# Editing a nanobody against a Bradyrhizobium DUF6894 protein

Target, a DUF6894 domain-containing protein from Bradyrhizobium sp.: MPRYFFNVYHDRALIDDEGEELPDKHTAWKEATMTTGQMLQSMDGSFLPGTEWRLEVTDEFANPLYVIHVIAEKPR

Starting binder, a 122-residue nanobody: QVQLVESGGGLVQAGGSLRLSCAASGSSVSDYNMGWYRQAPGKQRELVAVIINGRRKLYADSVEGRSTISSDNAKNTVYLQLSSLKPEDTAVYYCNAKRYDPDSPDPVDNYWGQGTQVTVSS

Predicted starting complex, target first:
């Protein structure tokens, strides 16, 4: 079963050093979206406008498969 | 309401190891995203490690490869194993429990322990 890694970058890197065995990259994408939602909620207001948050999914060879960018802007 | 009590801190030599414990009461740790944070003097509190959805473990790059977060649901306790400790790891370490419940009047549950001091001497 392939292994996927879910690394997070904002003001610093948060590293998934264990990874997770998942059946395929479609399941890894589902896990990426779930992890993104949970982490944004847990920031509890510390994700400031004008900053960027990103989650990268890689395979076990560190090849990037997906990137989720979250960008907050303050209009005006 | 959830109460979190940290223990296991202390004075340790550089290169040494410690295991921090966070005993929870009032609810199960399995219902929360459990995390460890630290705050050194004159610095902002920073995330050290977190368990998302009870399984996905993320580590700050400053402790990656030198720390392990884990849980024991039967004891309702979360652990942070720190190894190869450096003087830069000196801080108060806090346990945190976070959960989003959209059906609650206050949908973000966010609980903190009172912290345990870790001091790493050279």
């Amino acid at each position: 079963m392939p292994r996927y890694f879910f690394n997070v970058y904002h003001d610093r890197a948060l590293i998934d050093d264990e990874g997770e065995e998942l059946p395929d990259k479609h399941t890894a994408w589902k896990e990426a979206t779930m992890t993104t939602g949970q982490m944004l909620q847990s920031m509890d207001g510390s994700f400031l406008p004008g900053t960027e948050w990103r989650l990268e999914v890689t395979d076990e060879f560190a090849n990037p498969l997906y990137v989720i960018h979250v960008i907050a802007e303050k209009p005006r | 309401q959830v109460q979190l009590v940290e223990s296991g801190g202390g004075l340790v030599q550089a290169g040494g190891s410690l295991r921090l414990s966070c005993a929870a009461s009032g609810s199960s740790v399995s219902d929360y995203n459990m995390g460890w944070y630290r705050q050194a003097p004159g610095k902002q509190r920073e995330l050290v490690a977190v368990i998302i959805n009870g399984r996905r473990k993320l580590y700050a790059d400053s402790v990656e490869g030198r720390s392990t977060i884990s849980s024991d649901n039967a004891k309702n306790t979360v652990y942070l194993q720190l190894s190869s400790l450096k003087p830069e790891d000196t801080a108060v370490y806090y346990c945190n429990a976070k959960r989003y419940d959209p059906d609650s009047p206050d949908p973000v549950d966010n609980y903190w322990g009172q912290g345990t001091q870790v001091t790493v001497s050279s």

The target site comprises strand residues F6, V8 and A13 to I15, an acidic loop including D16, D17, E18 and E20, and a helix running from E31 to S42, followed by D44. Numbering is sequential along each chain, not by an antibody scheme. All structures and outcomes here are computed rather than measured. Each design edits the template, the best binder so far.

## 1. R56Y and N110D

The binder's R56, in CDR2, forms salt bridges with target D16, E20 and E31, rests against F6 and hydrogen-bonds to T35. Its N110, in CDR3, hydrogen-bonds to target D44. Once both edits are made, the predicted interaction is severely undermined. No reliable pose emerges. Losing the cation and placing an acid beside D44 could each be responsible.

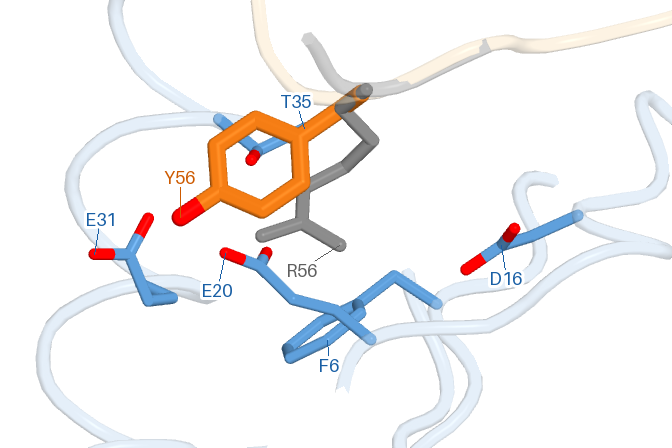
R56Y laid onto the earlier pose near target F6, D16, E20, E31 and T35, with the old side chain gray, the new orange and target residues blue. Dashes in these pictures mark polar contacts in a single prediction; the discussion ignores those that don't recur across predictions.

## 2. R56V and K98N

R56V alters the same arginine, while K98N replaces a CDR3 lysine that hydrogen-bonds to the backbone of target S42. The variant's affinity is estimated to be far lower than the template's. Its placement is uncertain, but valine cannot pair with the target's acids, a plausible cause.

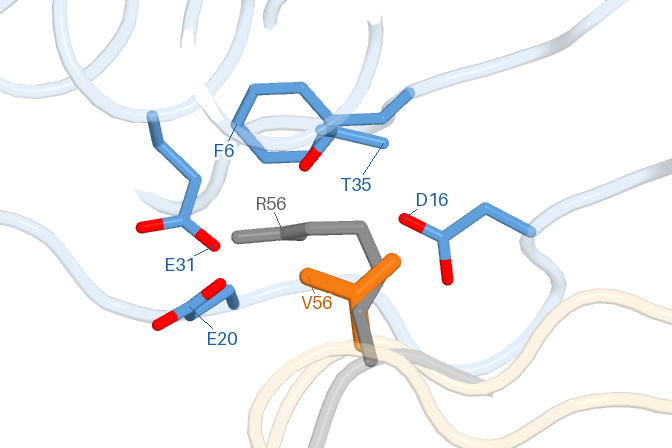
R56V beside target F6, D16, E20, E31 and T35.

## 3. I52F

The binder's I52, in CDR2, lies against target Q38 and M39. The predicted affinity conferred by I52F trails the template's by a wide margin. The complex is not modelled with confidence; the ring may be too bulky to fit against the helix.

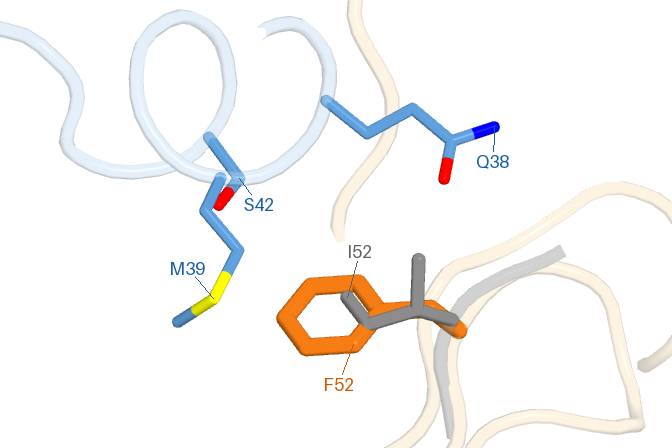
I52F beside target Q38, M39 and S42.

## 4. Y100F

The binder's Y100, in CDR3, leans on target Q41. In a word, the prediction for Y100F is neutral. Phenylalanine keeps that contact, suggesting the hydroxyl contributes little. The template is unchanged.

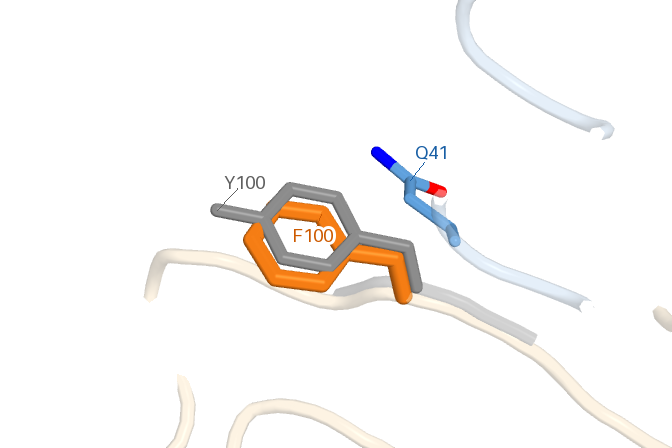
Y100F beside target Q41.

## 5. K57I and Y100F

Y100F now accompanies an edit to K57, a CDR2 lysine salt-bridged to target E18. With both in place, the modelled interaction is badly weakened. No dependable pose is found. Since Y100F alone is neutral, K57I and its lost charge are the likely cause.

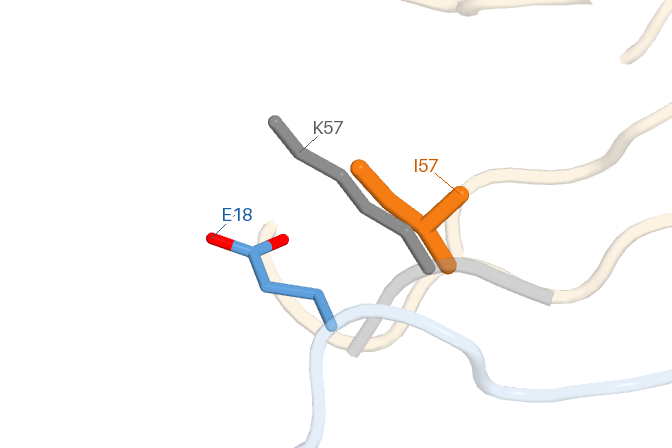
K57I beside target E18.

## 6. Y59K

The binder's Y59, in CDR2, touches target D17 and makes a backbone hydrogen bond with I15. The Y59K variant's affinity is estimated to be higher than the template's. Lysine keeps both contacts and adds salt bridges to target D17 and E18, which probably outweigh R56 losing its bonds to D16 and T35. Binder E64 also no longer sits close to the like charge of target D17. Y59K is carried forward.

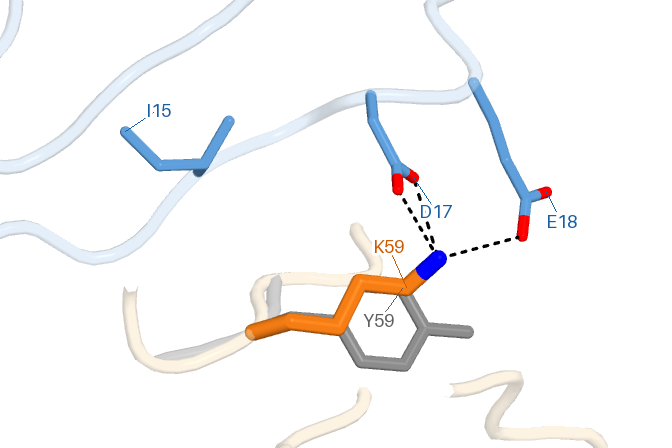
Y59K beside target I15, D17 and E18.

## 7. L58F

The binder's L58, in CDR2, nestles among target L14, D16 and M39. The affinity expected from L58F falls short of the template's. The ring additionally reaches target F6, V8 and T35, while binder K98 loses touch with S42. More contact need not mean a better fit: the added bulk may shift the binder.

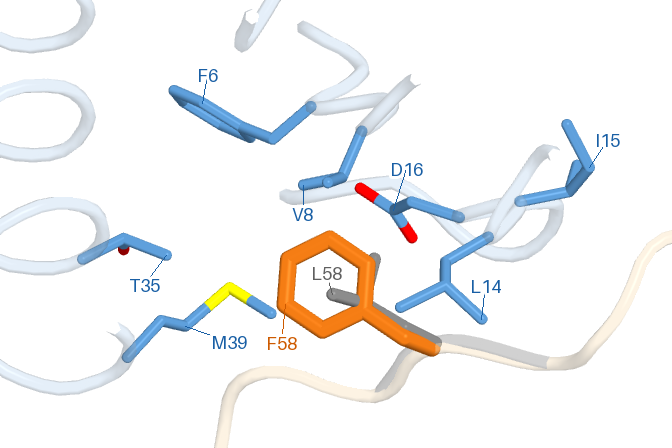
L58F among target F6, V8, L14, I15, D16, T35 and M39.

## 8. R55N and Y100S

The binder's R55, in CDR2, forms salt bridges with target E20 and E31, and Y100 meets Q41. The computed verdict on this pair is, in a word, worse. Serine still touches Q41, but asparagine only grazes the glutamates. The lost charge pairing is the likelier cause, though the edits are not separated.

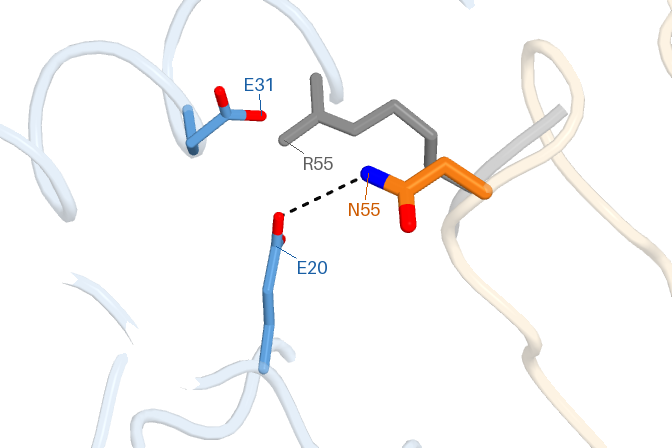
R55N beside target E20 and E31.

## 9. K57Y and K98Y

In the template, K57 pairs with target E18 and K98 touches target S42. Once both become tyrosine, the predicted interaction is weakened. Y98 contacts target Q41 and S42 and hydrogen-bonds to the Q41 backbone, while Y57 lies against E18 without a salt bridge. The gains on the helix apparently fail to offset the lost charge.

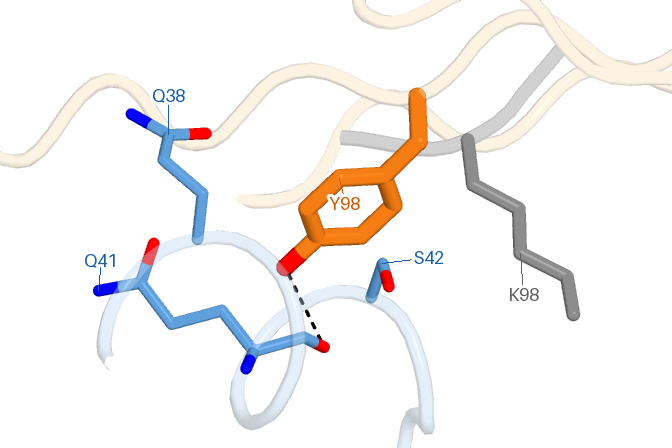
K98Y beside target Q38, Q41 and S42.

## 10. L58I and K98R

These edits replace the leucine touching target L14, D16 and M39 and the lysine touching S42. The variant's affinity is estimated to be far below the template's. Arginine adds a hydrogen bond to the S42 backbone, while isoleucine loses D16. Branching near the backbone may suit position 58 poorly, but these small changes hardly explain so large a drop.

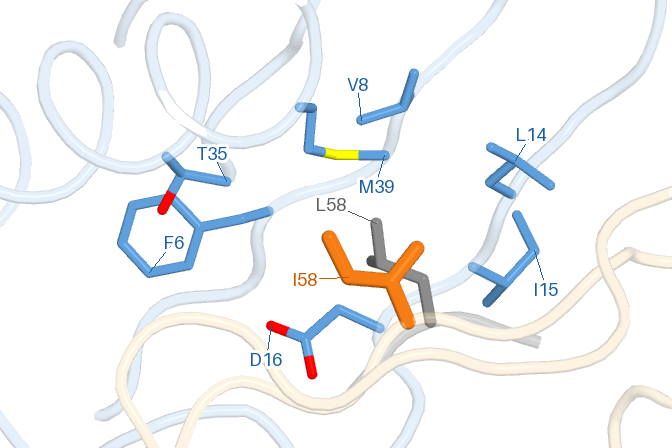
L58I among target F6, V8, L14, I15, D16, T35 and M39.

## 11. N33S and I52L

The binder's N33, in CDR1, only brushes target Q38 and S42, while I52 meets Q38 and M39. The predicted affinity conferred by the pair exceeds the template's. Serine makes no lasting contact, leucine stays against M39, and binder R56 regains its hydrogen bond to target T35. CDR2 may settle more comfortably, though neither edit can be credited alone. Both are carried forward.

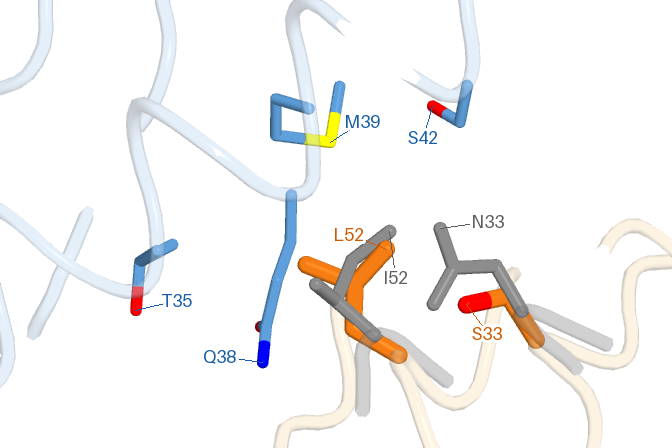
I52L and N33S beside target T35, Q38, M39 and S42.

## 12. L52H and R56N

The template's L52 touches target M39, and its R56 pairs with D16, E20 and E31. Summed up briefly, the prediction for these edits is much worse. No trustworthy pose results. A polar ring beside methionine and a neutral amide among acids are both plausible liabilities.

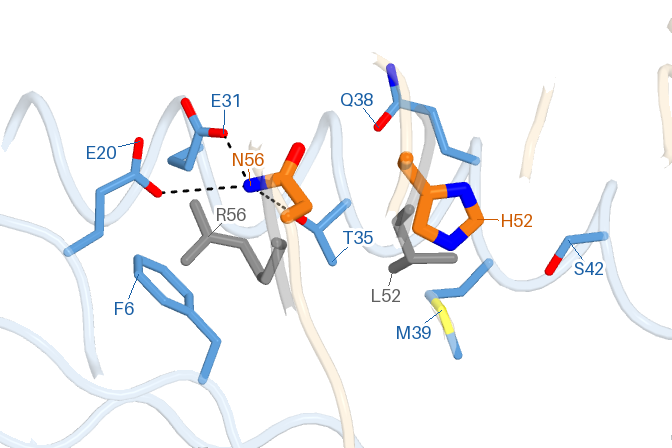
R56N and L52H beside target F6, E20, E31, T35, Q38, M39 and S42.

## 13. N53V and L58Y

The binder's N53, in CDR2, rests on target Q38, and L58 on L14, D16 and M39. With both edits made, the modelled interaction is sharply undermined. The pose is unresolved. Tyrosine may crowd the site, as phenylalanine seems to, but valine could share the blame.

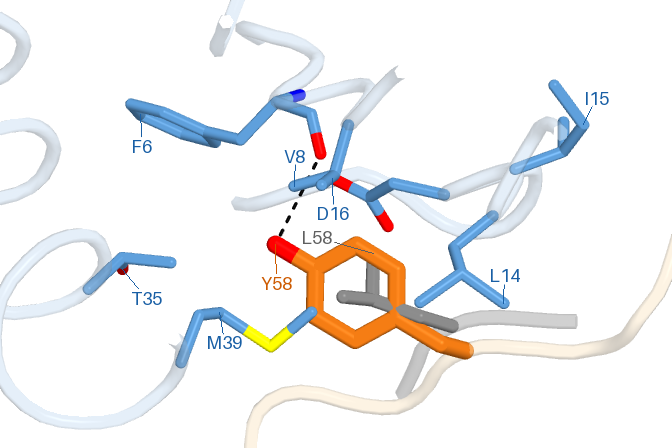
L58Y among target F6, V8, L14, I15, D16, T35 and M39.

## 14. K57L

The binder's K57 lies along target E18 and forms a salt bridge with it. The K57L variant's affinity is estimated to be much lower than the template's. Leucine still touches E18, so this single edit points to charge as what matters here.

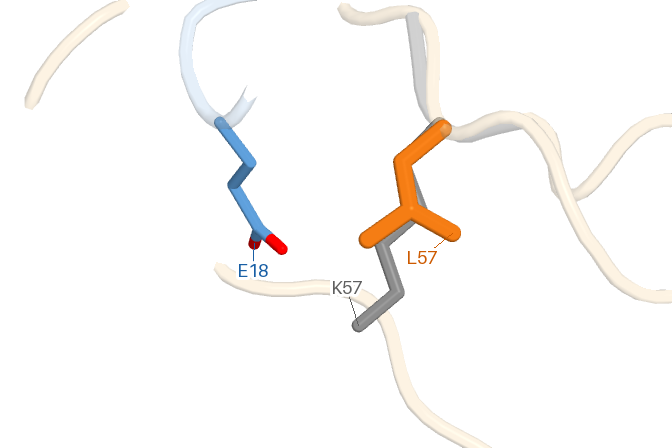
K57L beside target E18.

## 15. R56S and Y100E

These edits replace the arginine bridging target D16, E20 and E31 and the tyrosine beside Q41. Their expected affinity lags far behind the template's. The binder cannot be placed confidently. Serine lacks arginine's reach and charge, and glutamate brings another acid toward an acidic target; either may hurt.

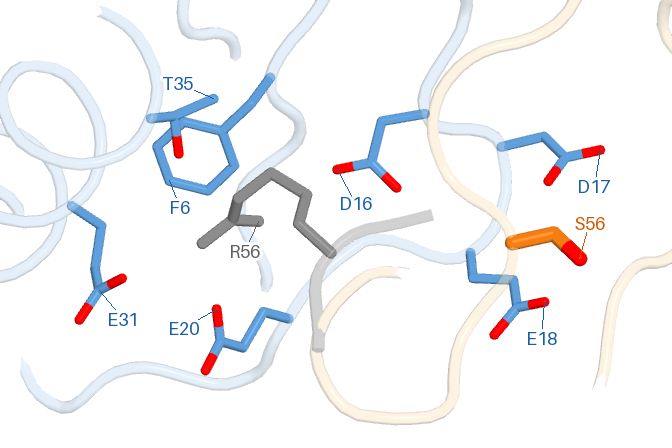
R56S laid onto the earlier pose near target F6, D16, D17, E18, E20, E31 and T35.

## 16. R55K and D101N

The binder's R55 pairs with target E20 and E31, whereas D101, in CDR3, has no persistent target contact. In a word, the predicted result is better. Lysine keeps the salt bridges, N101 stays clear of the target, and binder K98 gains contact with target D44. Removing a negative charge may help, though the edits are not tested separately. Both are carried forward.

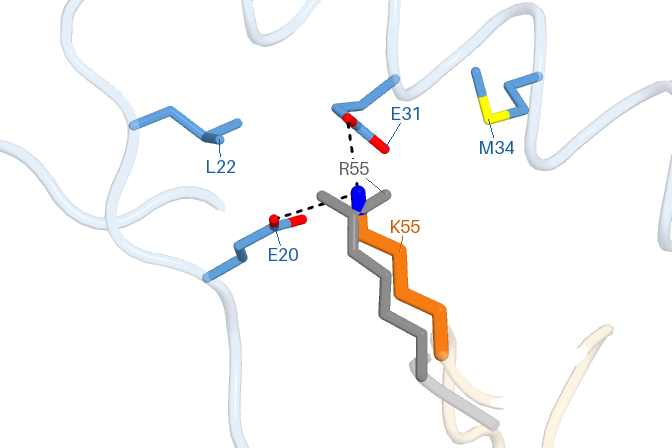
R55K beside target E20, L22, E31 and M34.

## 17. K57L and D103E

K57L again removes the partner of target E18, now alongside an edit to D103, a CDR3 residue with no stable target contact. Once both are made, the predicted interaction is greatly weakened. E103 remains out of contact, L57 merely skims target I15, D16 and E18, and binder L58 loses target L14. As in design 14, the missing lysine is the probable cause.

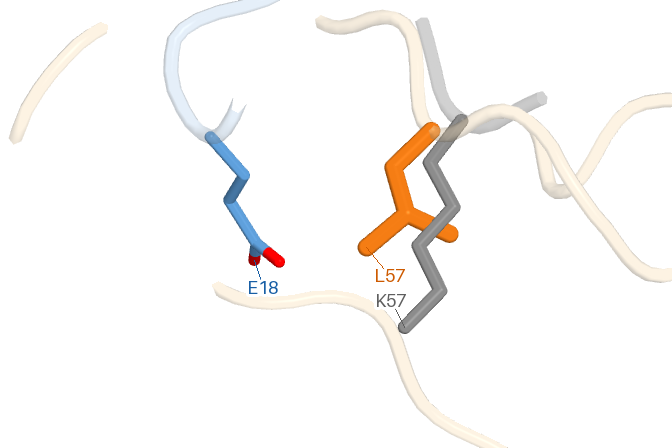
K57L beside target E18.

## What the target asks of a binder

The best binder is design 16, which carries N33S, I52L, R55K, Y59K and D101N. It is predicted to bind far better than the start, with a confidently modelled interface.

Final sequence: QVQLVESGGGLVQAGGSLRLSCAASGSSVSDYSMGWYRQAPGKQRELVAVILNGKRKLKADSVEGRSTISSDNAKNTVYLQLSSLKPEDTAVYYCNAKRYNPDSPDPVDNYWGQGTQVTVSS

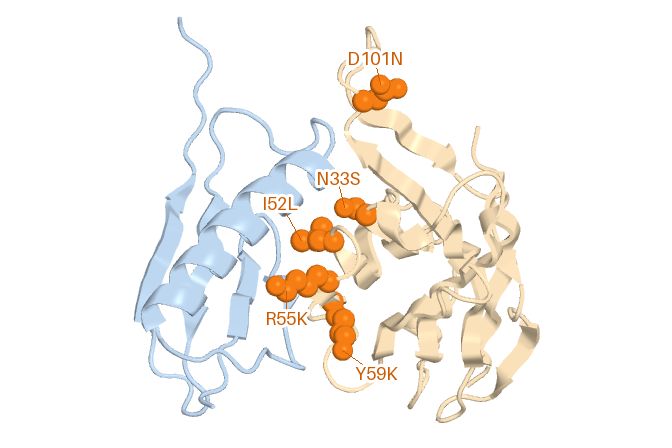
The final complex, with the target pale blue, the binder pale orange and side chains differing from the start as orange spheres.

Above all, the predictions favor a positively charged CDR2 facing the target's acids: lysine or arginine at 55 for E20 and E31, arginine at 56 for D16, E20 and E31, lysine at 57 for E18, and lysine at 59 for D17 and E18. The evidence is most direct at 57 and 59, since 55 and 56 change only alongside other edits.

They also favor moderate aliphatic side chains: leucine at 58 against target L14 and M39, and leucine or isoleucine at 52 against M39. Binder position 100 accepts tyrosine or phenylalanine. Backbone hydrogen bonds from binder 59 and 61 to target I15 and A13 persist from start to finish. The changes to avoid, on these predictions, are neutral replacements at 55 to 57, aromatic rings at 52 or 58, and possibly additional acids in CDR3.